Side-chain swaps in a minibinder against cofilin-1

A methionine, presenting its flexible, oily side chain from a helix, lay at the centre of this site on the actin-binding protein cofilin-1. A leucine sat beside it, with lysines and a glutamate nearby. All structures and outcomes described here came from computed predictions, not from experiments.

Target sequence: MASGVTVEETVLTVFNEMKVRKAHCNEEEKSKRKKAVMFCLSDDKKHIIMEQGQEILQGDEGDPYLKFVKMLPPNDCRYALYDATYETKETKKEDLVFIFWAPESAPLKSKMIYASSKDAIKKKFTGIKHEWQVNGMDDIKDRKTLAEKLGGASVVSLEGKPLTD

Starting binder sequence: PSEEELQEFEERLIALMVQVQQRYKPVDLDEMVRLIEKRLERYAEIGDAEEVVREFEEDLQEYVRRNQ

This is the structural model for those sequences.
């Protein structure tokens, strides 16, 4: 049995909205869909909740991967969903990635609570194909690492950027 | 052990604790912090990861017996 933590309903609502593509979505609706969201534990450590103010929308300008990486706190853990858009030689693909951010500088108790609670949230994220535990900025700042997890050597770009430094 | 080896070992101990939680009830986090810190210090002292894992597994078994 995982920790006694429960997942707040809004987390599941957001997950399902990010997972399901709507066939007849106008450009305004499409631009307001979430690209990345952050989750944290409530102050009493009993619930996994949305971290307010920490989101990226599909229509936001700039490099969404760079923005996402900058959102990660250097000394505490988080969970996140990131809707990665990537290309192979043949196709353009979109996959939802569950990220467990557990940086080396996070307190041991935080690492333990988040590690213990991970199964509770993962079980609710039905059908998610990609899970990534990240232990530091050096591991995540290079988009090549995520690209490899998504499709290995076949991936040529992530978020429209060639796989370089 | 190097700083990187200590970090990897910490993750290993946390994973063992999570496995216990998956089979039993949620653990007392303050007690688990103390146990993991104790075994990290032990690993830093003797440098034998497998011996310290055995010690930690015994800690976890004793914890389960006392609390379940």
């Amino acid at each position: 049995m995982a920790s006694g933590v429960t997942v707040e309903e809004t987390v599941l609502t957001v997950f399902n909205e990010m997972k399901v593509r709507k066939a007849h979505c106008n450009e305004e609706e499409k631009s307001k869909r979430k690209k990345a969201v952050m989750f944290c534990l409530s102050d009493d450590k009993k619930h996994i909740i949305m971290e307010q103010g920490q989101e990226i929308l599909q229509g936001d300008e700039g490099d969404p991967y760079l923005k996402f990486v900058k959102m990660l706190p250097p000394n505490d853990c988080r969970y996140a969903l990131y809707d990665a858009t990537y290309e192979t030689k043949e196709t353009k693909k979109e996959d939802l990635v569950f990220i467990f951010w557990a940086p080396e500088s996070a307190p041991l108790k935080s690492k333990m609570i988040y590690a213990s609670s991970k199964d509770a949230i993962k079980k609710k994220f039905t059908g998610i194909k990609h899970e990534w535990q990240v232990n530091g900025m050096d591991d995540i700042k290079d988009r090549k690492t995520l690209a490899e997890k998504l499709g290995g050597a076949s991936v040529v770009s992530l978020e429209g950027k060639p796989l370089t430094d | 052990p190097s700083e990187e080896e200590l970090q990897e070992f910490e993750e290993r101990l946390i994973a063992l604790m999570v496995q216990v939680q998956q089979r039993y009830k949620p653990v007392d986090l303050d007690e688990m912090v103390r146990l993991i810190e104790k075994r990290l210090e032990r690993y830093a002292e003797i440098g034998d990861a497998e011996e310290v894992v055995r010690e930690f597994e015994e800690d976890l078994q004793e914890y389960v017996r006392r609390n379940q």

The 68-residue binder met the target with its first two helices. Its Ile14, Met17, Met32, Val33 and Ile36 gathered around the target's Met112, while its Glu10 and Asp30 formed salt bridges with the target's Lys111 and Lys109, respectively. Each mutant was built on the running best, initially this starting design.

The first mutant carried Ile14→Val in helix 1, and predicted affinity worsened. Isoleucine had reached the target's Leu108, Lys111 and Met112, whereas valine, one carbon smaller, reached only Met112. The missing carbon probably left a gap in the middle of the interface, and Ile14 was kept.

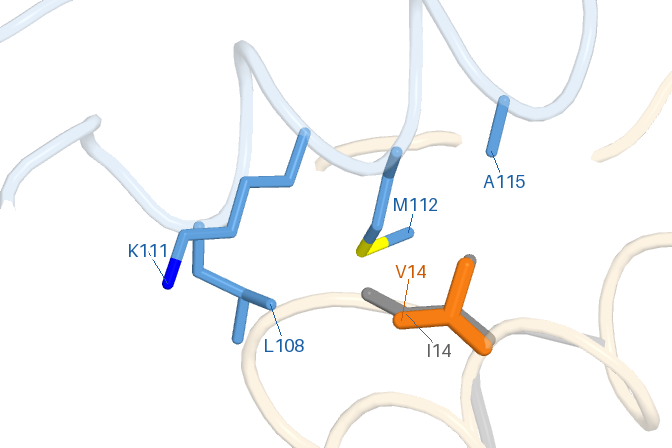
Ile14→Val, with the old side chain in gray, the new one in orange, and target residues Leu108, Lys111, Met112 and Ala115 in blue. In every panel, a dashed line is a polar contact in that particular model; the text goes by what most predictions agree on, which may be fewer bonds.

The Gln22→Val mutant, further along helix 1, was predicted to lose affinity. Glutamine had only grazed the target's Ala2 and Asp119, and valine grazed Asp119 alone. Such faint contacts explained little, though valine's reluctance to form helices may have mattered. Gln22 stayed.

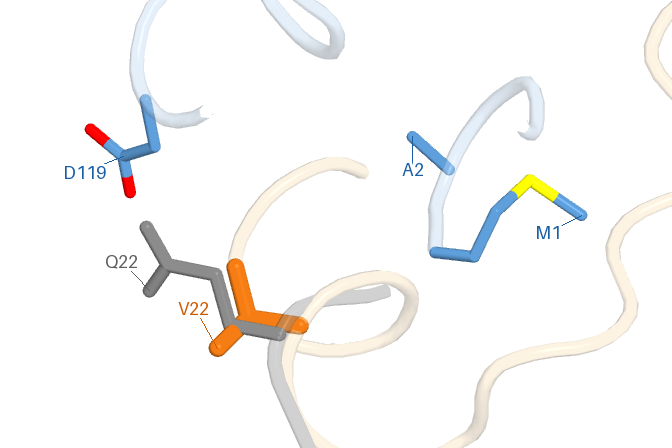
Gln22→Val beside target residues Met1, Ala2 and Asp119.

With Glu11→Arg in helix 1, modelled engagement of the target intensified. Glutamate had hydrogen-bonded to the target's Asn135. Arginine rested against that residue and formed a salt bridge with the target's Glu104, so a long, positive side chain seemed to suit this acidic loop. Although the binder's Glu10 now lay close to the like charge of Glu104, the mutant became the running best.

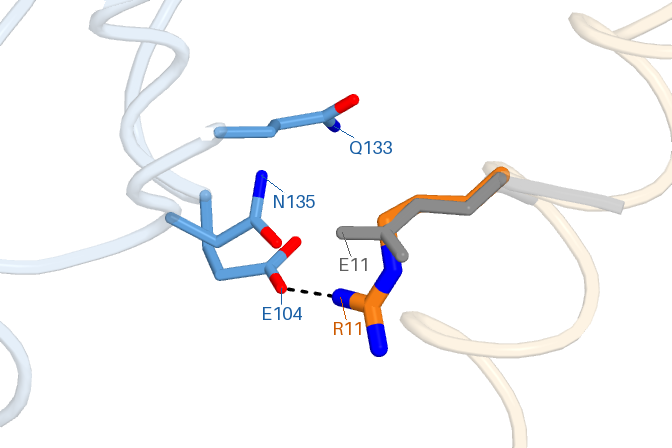
Glu11→Arg with target residues Glu104, Gln133 and Asn135.

Given Met17→Arg in helix 1 and Lys25→Glu in the following loop, the binder was expected to bind less readily. Arginine kept methionine's contact with the target's Met112, and glutamate brushed the target's Ser3, where lysine had lacked a lasting partner. The binder's Leu29 and Val33 also picked up the target's Lys109 and Leu108, respectively. A charge beside the oily centre may have outweighed these additions, but the two swaps could not be judged separately. Both were dropped.

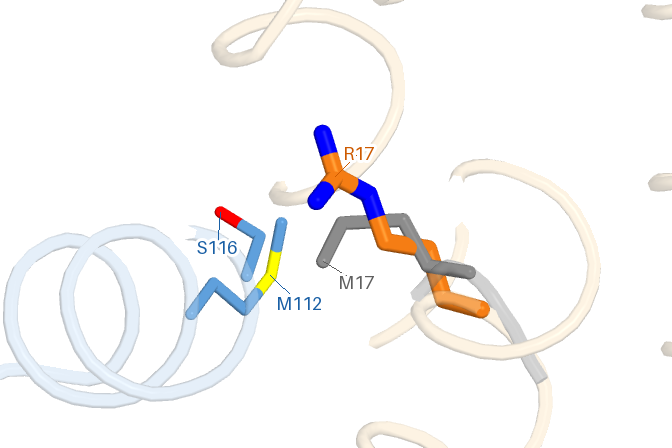
Met17→Arg facing target residues Met112 and Ser116.

Next came Glu10→Leu in helix 1, and computed affinity fell. Leucine still leaned on the target's Leu108 but could not replace the salt bridge to Lys111. A new hydrogen bond from the binder's Gln7 to that lysine apparently did not make up the difference, so Glu10 remained.

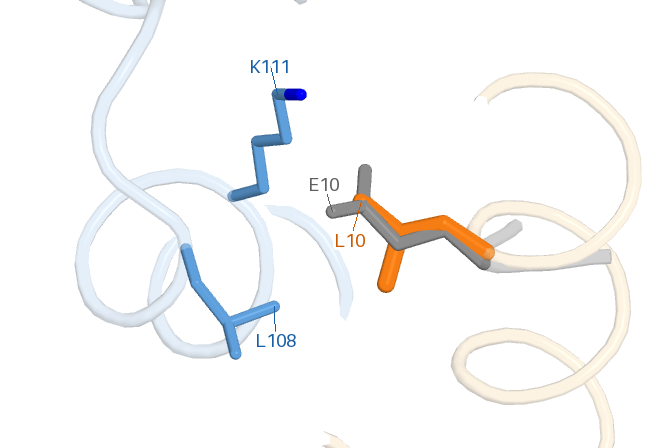
Glu10→Leu next to target residues Leu108 and Lys111.

The mutant combining Glu51→Leu and Val52→Ala was predicted to keep about the affinity of the running best. Both positions lay in helix 3 and made no sustained contact with the target before or after, which probably explained the tolerance. Neither swap was carried forward.

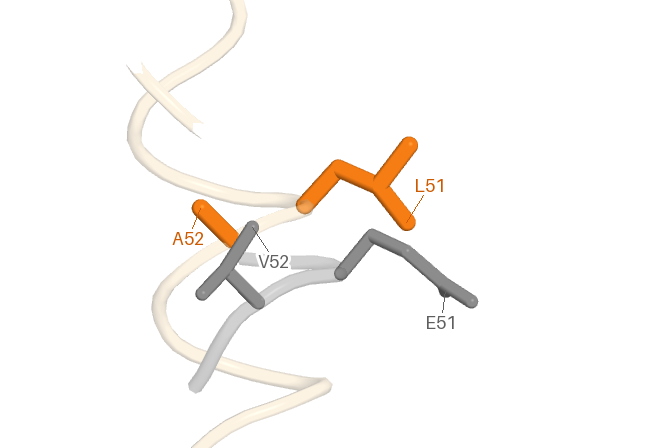
Glu51→Leu and Val52→Ala, with no target residue near enough to be shown.

After Pro26→Met, in the loop between the first two helices, modelled engagement persisted largely unchanged. Proline had rested on the target's Ser3, while methionine found no stable partner. The binder's Gln21 also lost its contact with the target's Ala2 and its hydrogen bond to Ser116, suggesting that these outlying interactions contributed little. Pro26 was retained.

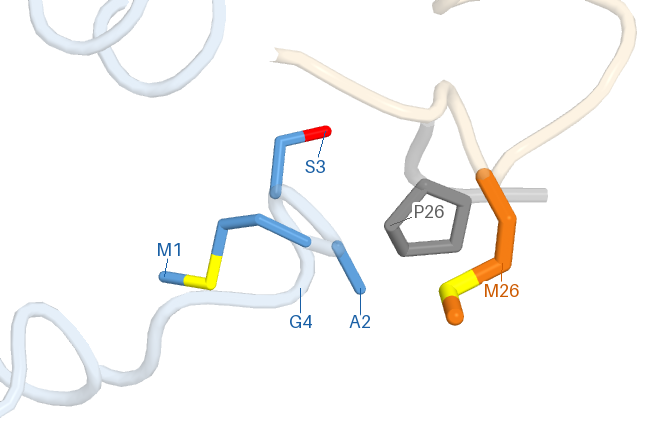
Pro26→Met near target residues Met1, Ala2, Ser3 and Gly4.

Carrying Met17→Leu, the binder was expected to bind much as before. Leucine took over the contact with the target's Met112, and the binder's Gln21 lost touch with the target's Ala2. One hydrophobic side chain seemed able to stand in for another here, and the running best stood.

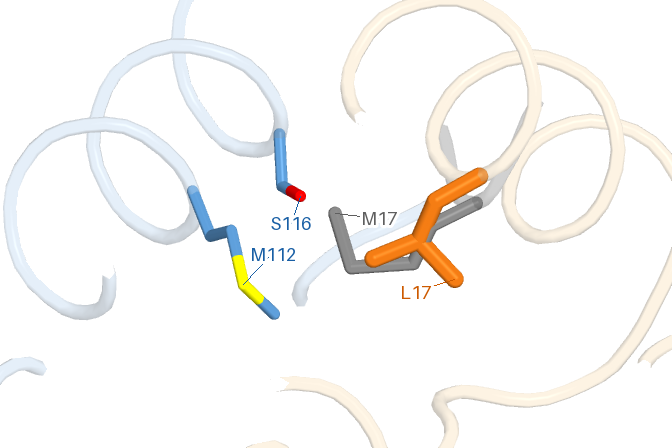
Met17→Leu with target residues Met112 and Ser116.

Arg11→His and Val18→Leu came together in helix 1, and predicted affinity worsened. Histidine stayed against the target's Asn135 but offered Glu104 a hydrogen bond in place of a salt bridge. Leucine kept valine's contact with the target's Ala115 and extended to Ser116. Since histidine is mostly neutral, the lost charge pair was a plausible cause, although leucine's bulk could also have contributed. Neither swap was kept.

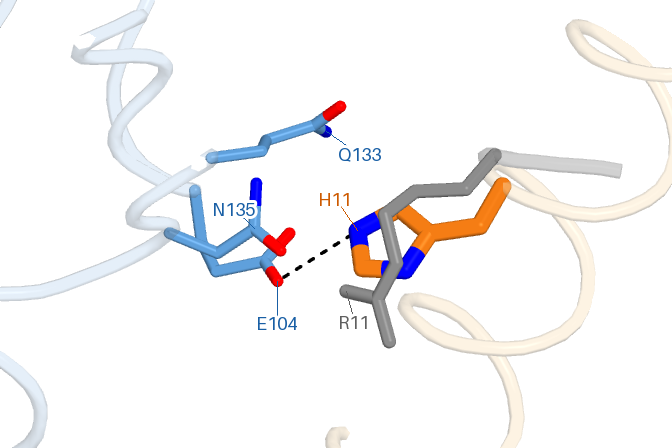
Arg11→His beside target residues Glu104, Gln133 and Asn135.

The Met17→Val mutant was predicted to roughly match the running best. Even this shorter side chain touched the target's Met112, while the binder's Val18 gained contact with the target's Ser116, and its Val33 with the target's Leu108. Position 17 thus appeared to accept hydrophobic residues of several shapes. Met17 stayed in place.

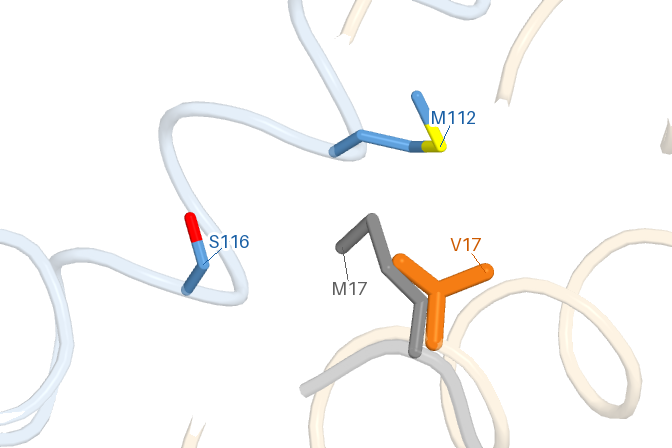
Met17→Val opposite target residues Met112 and Ser116.

With Glu37→Thr in helix 2, computed engagement held about level. Both side chains merely skimmed the target's Leu108, so neither length nor charge seemed to count for much at this edge. The swap was not adopted.

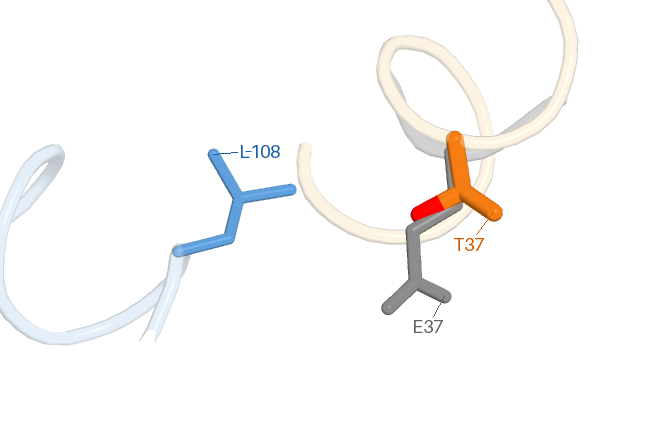
Glu37→Thr near target residue Leu108.

Bearing Glu10→Tyr, the binder was expected to bind far less readily. Tyrosine preserved the contact with the target's Leu108 and removed the like-charge pairing with Glu104, but it gave up the salt bridge to Lys111. Leucine had made the same trade, which suggested that the bridge was worth more than the repulsion cost. The contacts did not explain why tyrosine's penalty was so large. Glu10 was again kept.

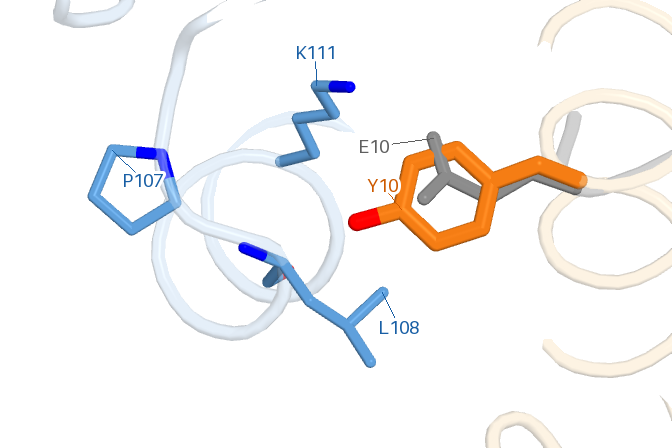
Glu10→Tyr with target residues Pro107, Leu108 and Lys111.

Ile36→Tyr followed in helix 2, and predicted affinity dropped steeply. Isoleucine had nestled against the target's Leu108 and Met112. The mutant could not be placed reliably on the target, leaving no new contacts to interpret, but a large ring with a polar tip may not have fitted this hydrophobic spot. Ile36 remained.

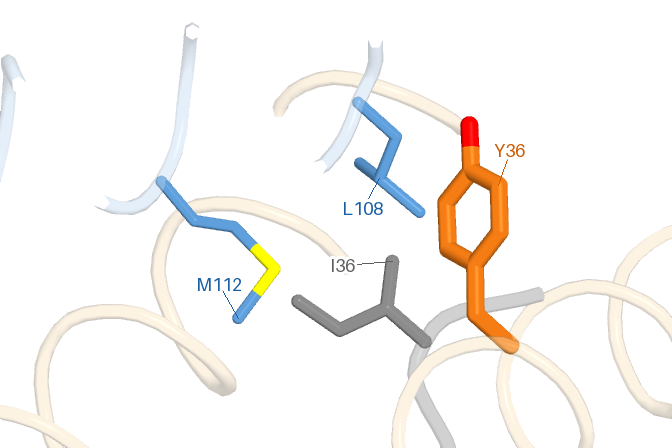
Ile36→Tyr with target residues Leu108 and Met112.

The mutant pairing Gln7→Asn in helix 1 with Val33→Glu in helix 2 was predicted to gain affinity. Asparagine lay against the target's Glu104, as glutamine had. Glutamate kept valine's contacts with the target's Lys109 and Met112, reached Leu108 and added a salt bridge to Lys109, while the binder's Met32 eased away from Met112. Glutamate's carbon stem can cover an oily surface while its tip meets a lysine, a plausible source of the gain, though neither swap was tested alone. Both entered the new running best.

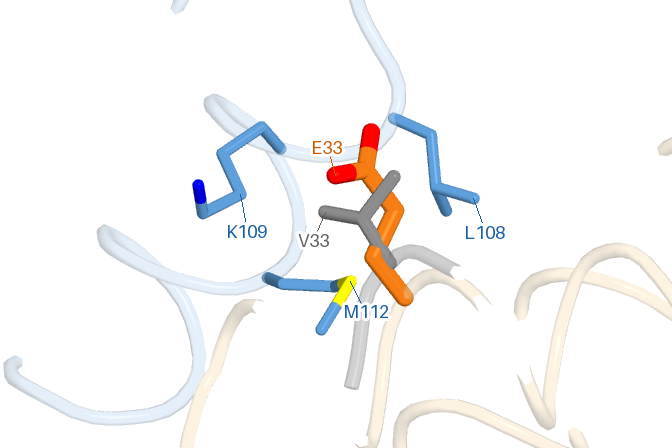
Val33→Glu among target residues Leu108, Lys109 and Met112.

After Met32→Gly in helix 2, modelled engagement stayed about the same. Methionine by then had only a glancing contact with the target's Met112, as did glycine, so there was probably little to lose. The binder's Leu29 gained contact with Met112, and its Gln21 stopped resting against the target's Ser116. The running best kept Met32.

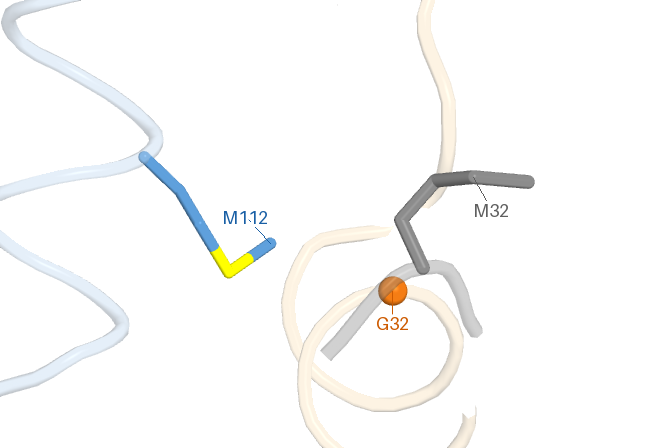
Met32→Gly near target residue Met112.

With Arg11→Tyr and Glu33→Asp, the binder was expected to bind much less readily. Tyrosine hydrogen-bonded to the target's backbone at Ala102 and Glu104 and touched Lys111 and Asn135, but arginine's salt bridge to Glu104 and hydrogen bond to Asn135 were gone. The shorter aspartate held only the target's Met112, losing Leu108 and the bridge to Lys109. The binder's Glu10 no longer sat near Glu104, yet this relief and the new contacts apparently could not offset the losses. Each swap's share was unknown, and both were discarded.

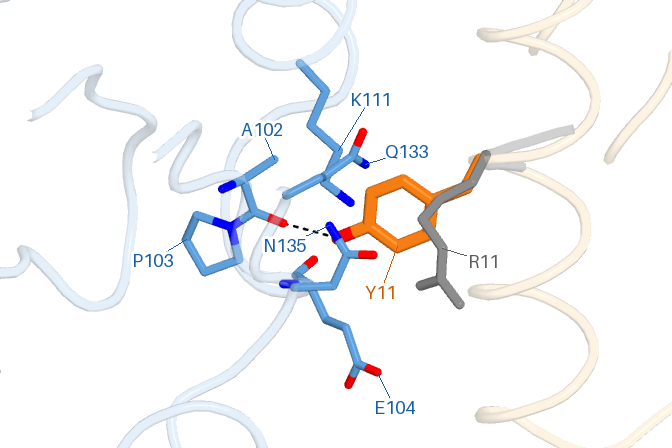
Arg11→Tyr with target residues Ala102, Pro103, Glu104, Lys111, Gln133 and Asn135.

The best design overall carried Gln7→Asn, Glu11→Arg and Val33→Glu. It was predicted to bind far better than the start, and its interface was modelled with confidence.

Final binder sequence: PSEEELNEFERRLIALMVQVQQRYKPVDLDEMERLIEKRLERYAEIGDAEEVVREFEEDLQEYVRRNQ

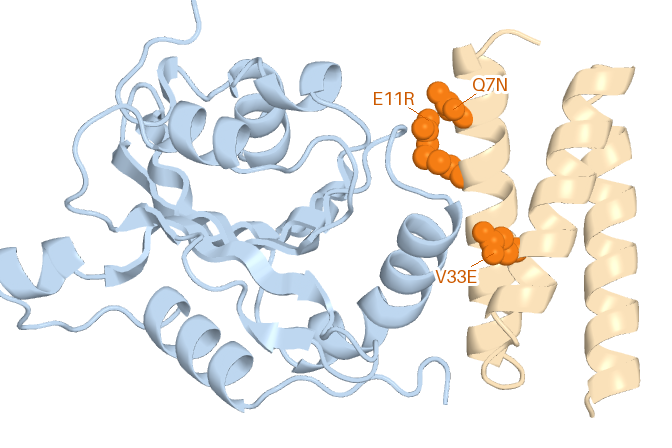
The final complex, with the target in pale blue, the binder in pale orange, and the side chains that differ from the start as orange spheres.

Taken together, the predictions favored a close hydrophobic fit over the target's Leu108 and Met112, bordered by complementary charges. In the binder, isoleucine suited positions 14 and 36, while position 17 accepted methionine, leucine or valine. Around that centre, the favored arrangement set the binder's Glu10 against the target's Lys111, its Arg11 against Glu104 and Asn135, and its Glu33, alongside the unvaried Asp30, against Lys109. The support for Glu33 came only from paired swaps. Binder positions 26, 32, 37, 51 and 52 tolerated the changes tried. The predictions argued against shrinking position 14, putting valine at 22 or tyrosine at 36, and trading a salt-bridging side chain for an uncharged one.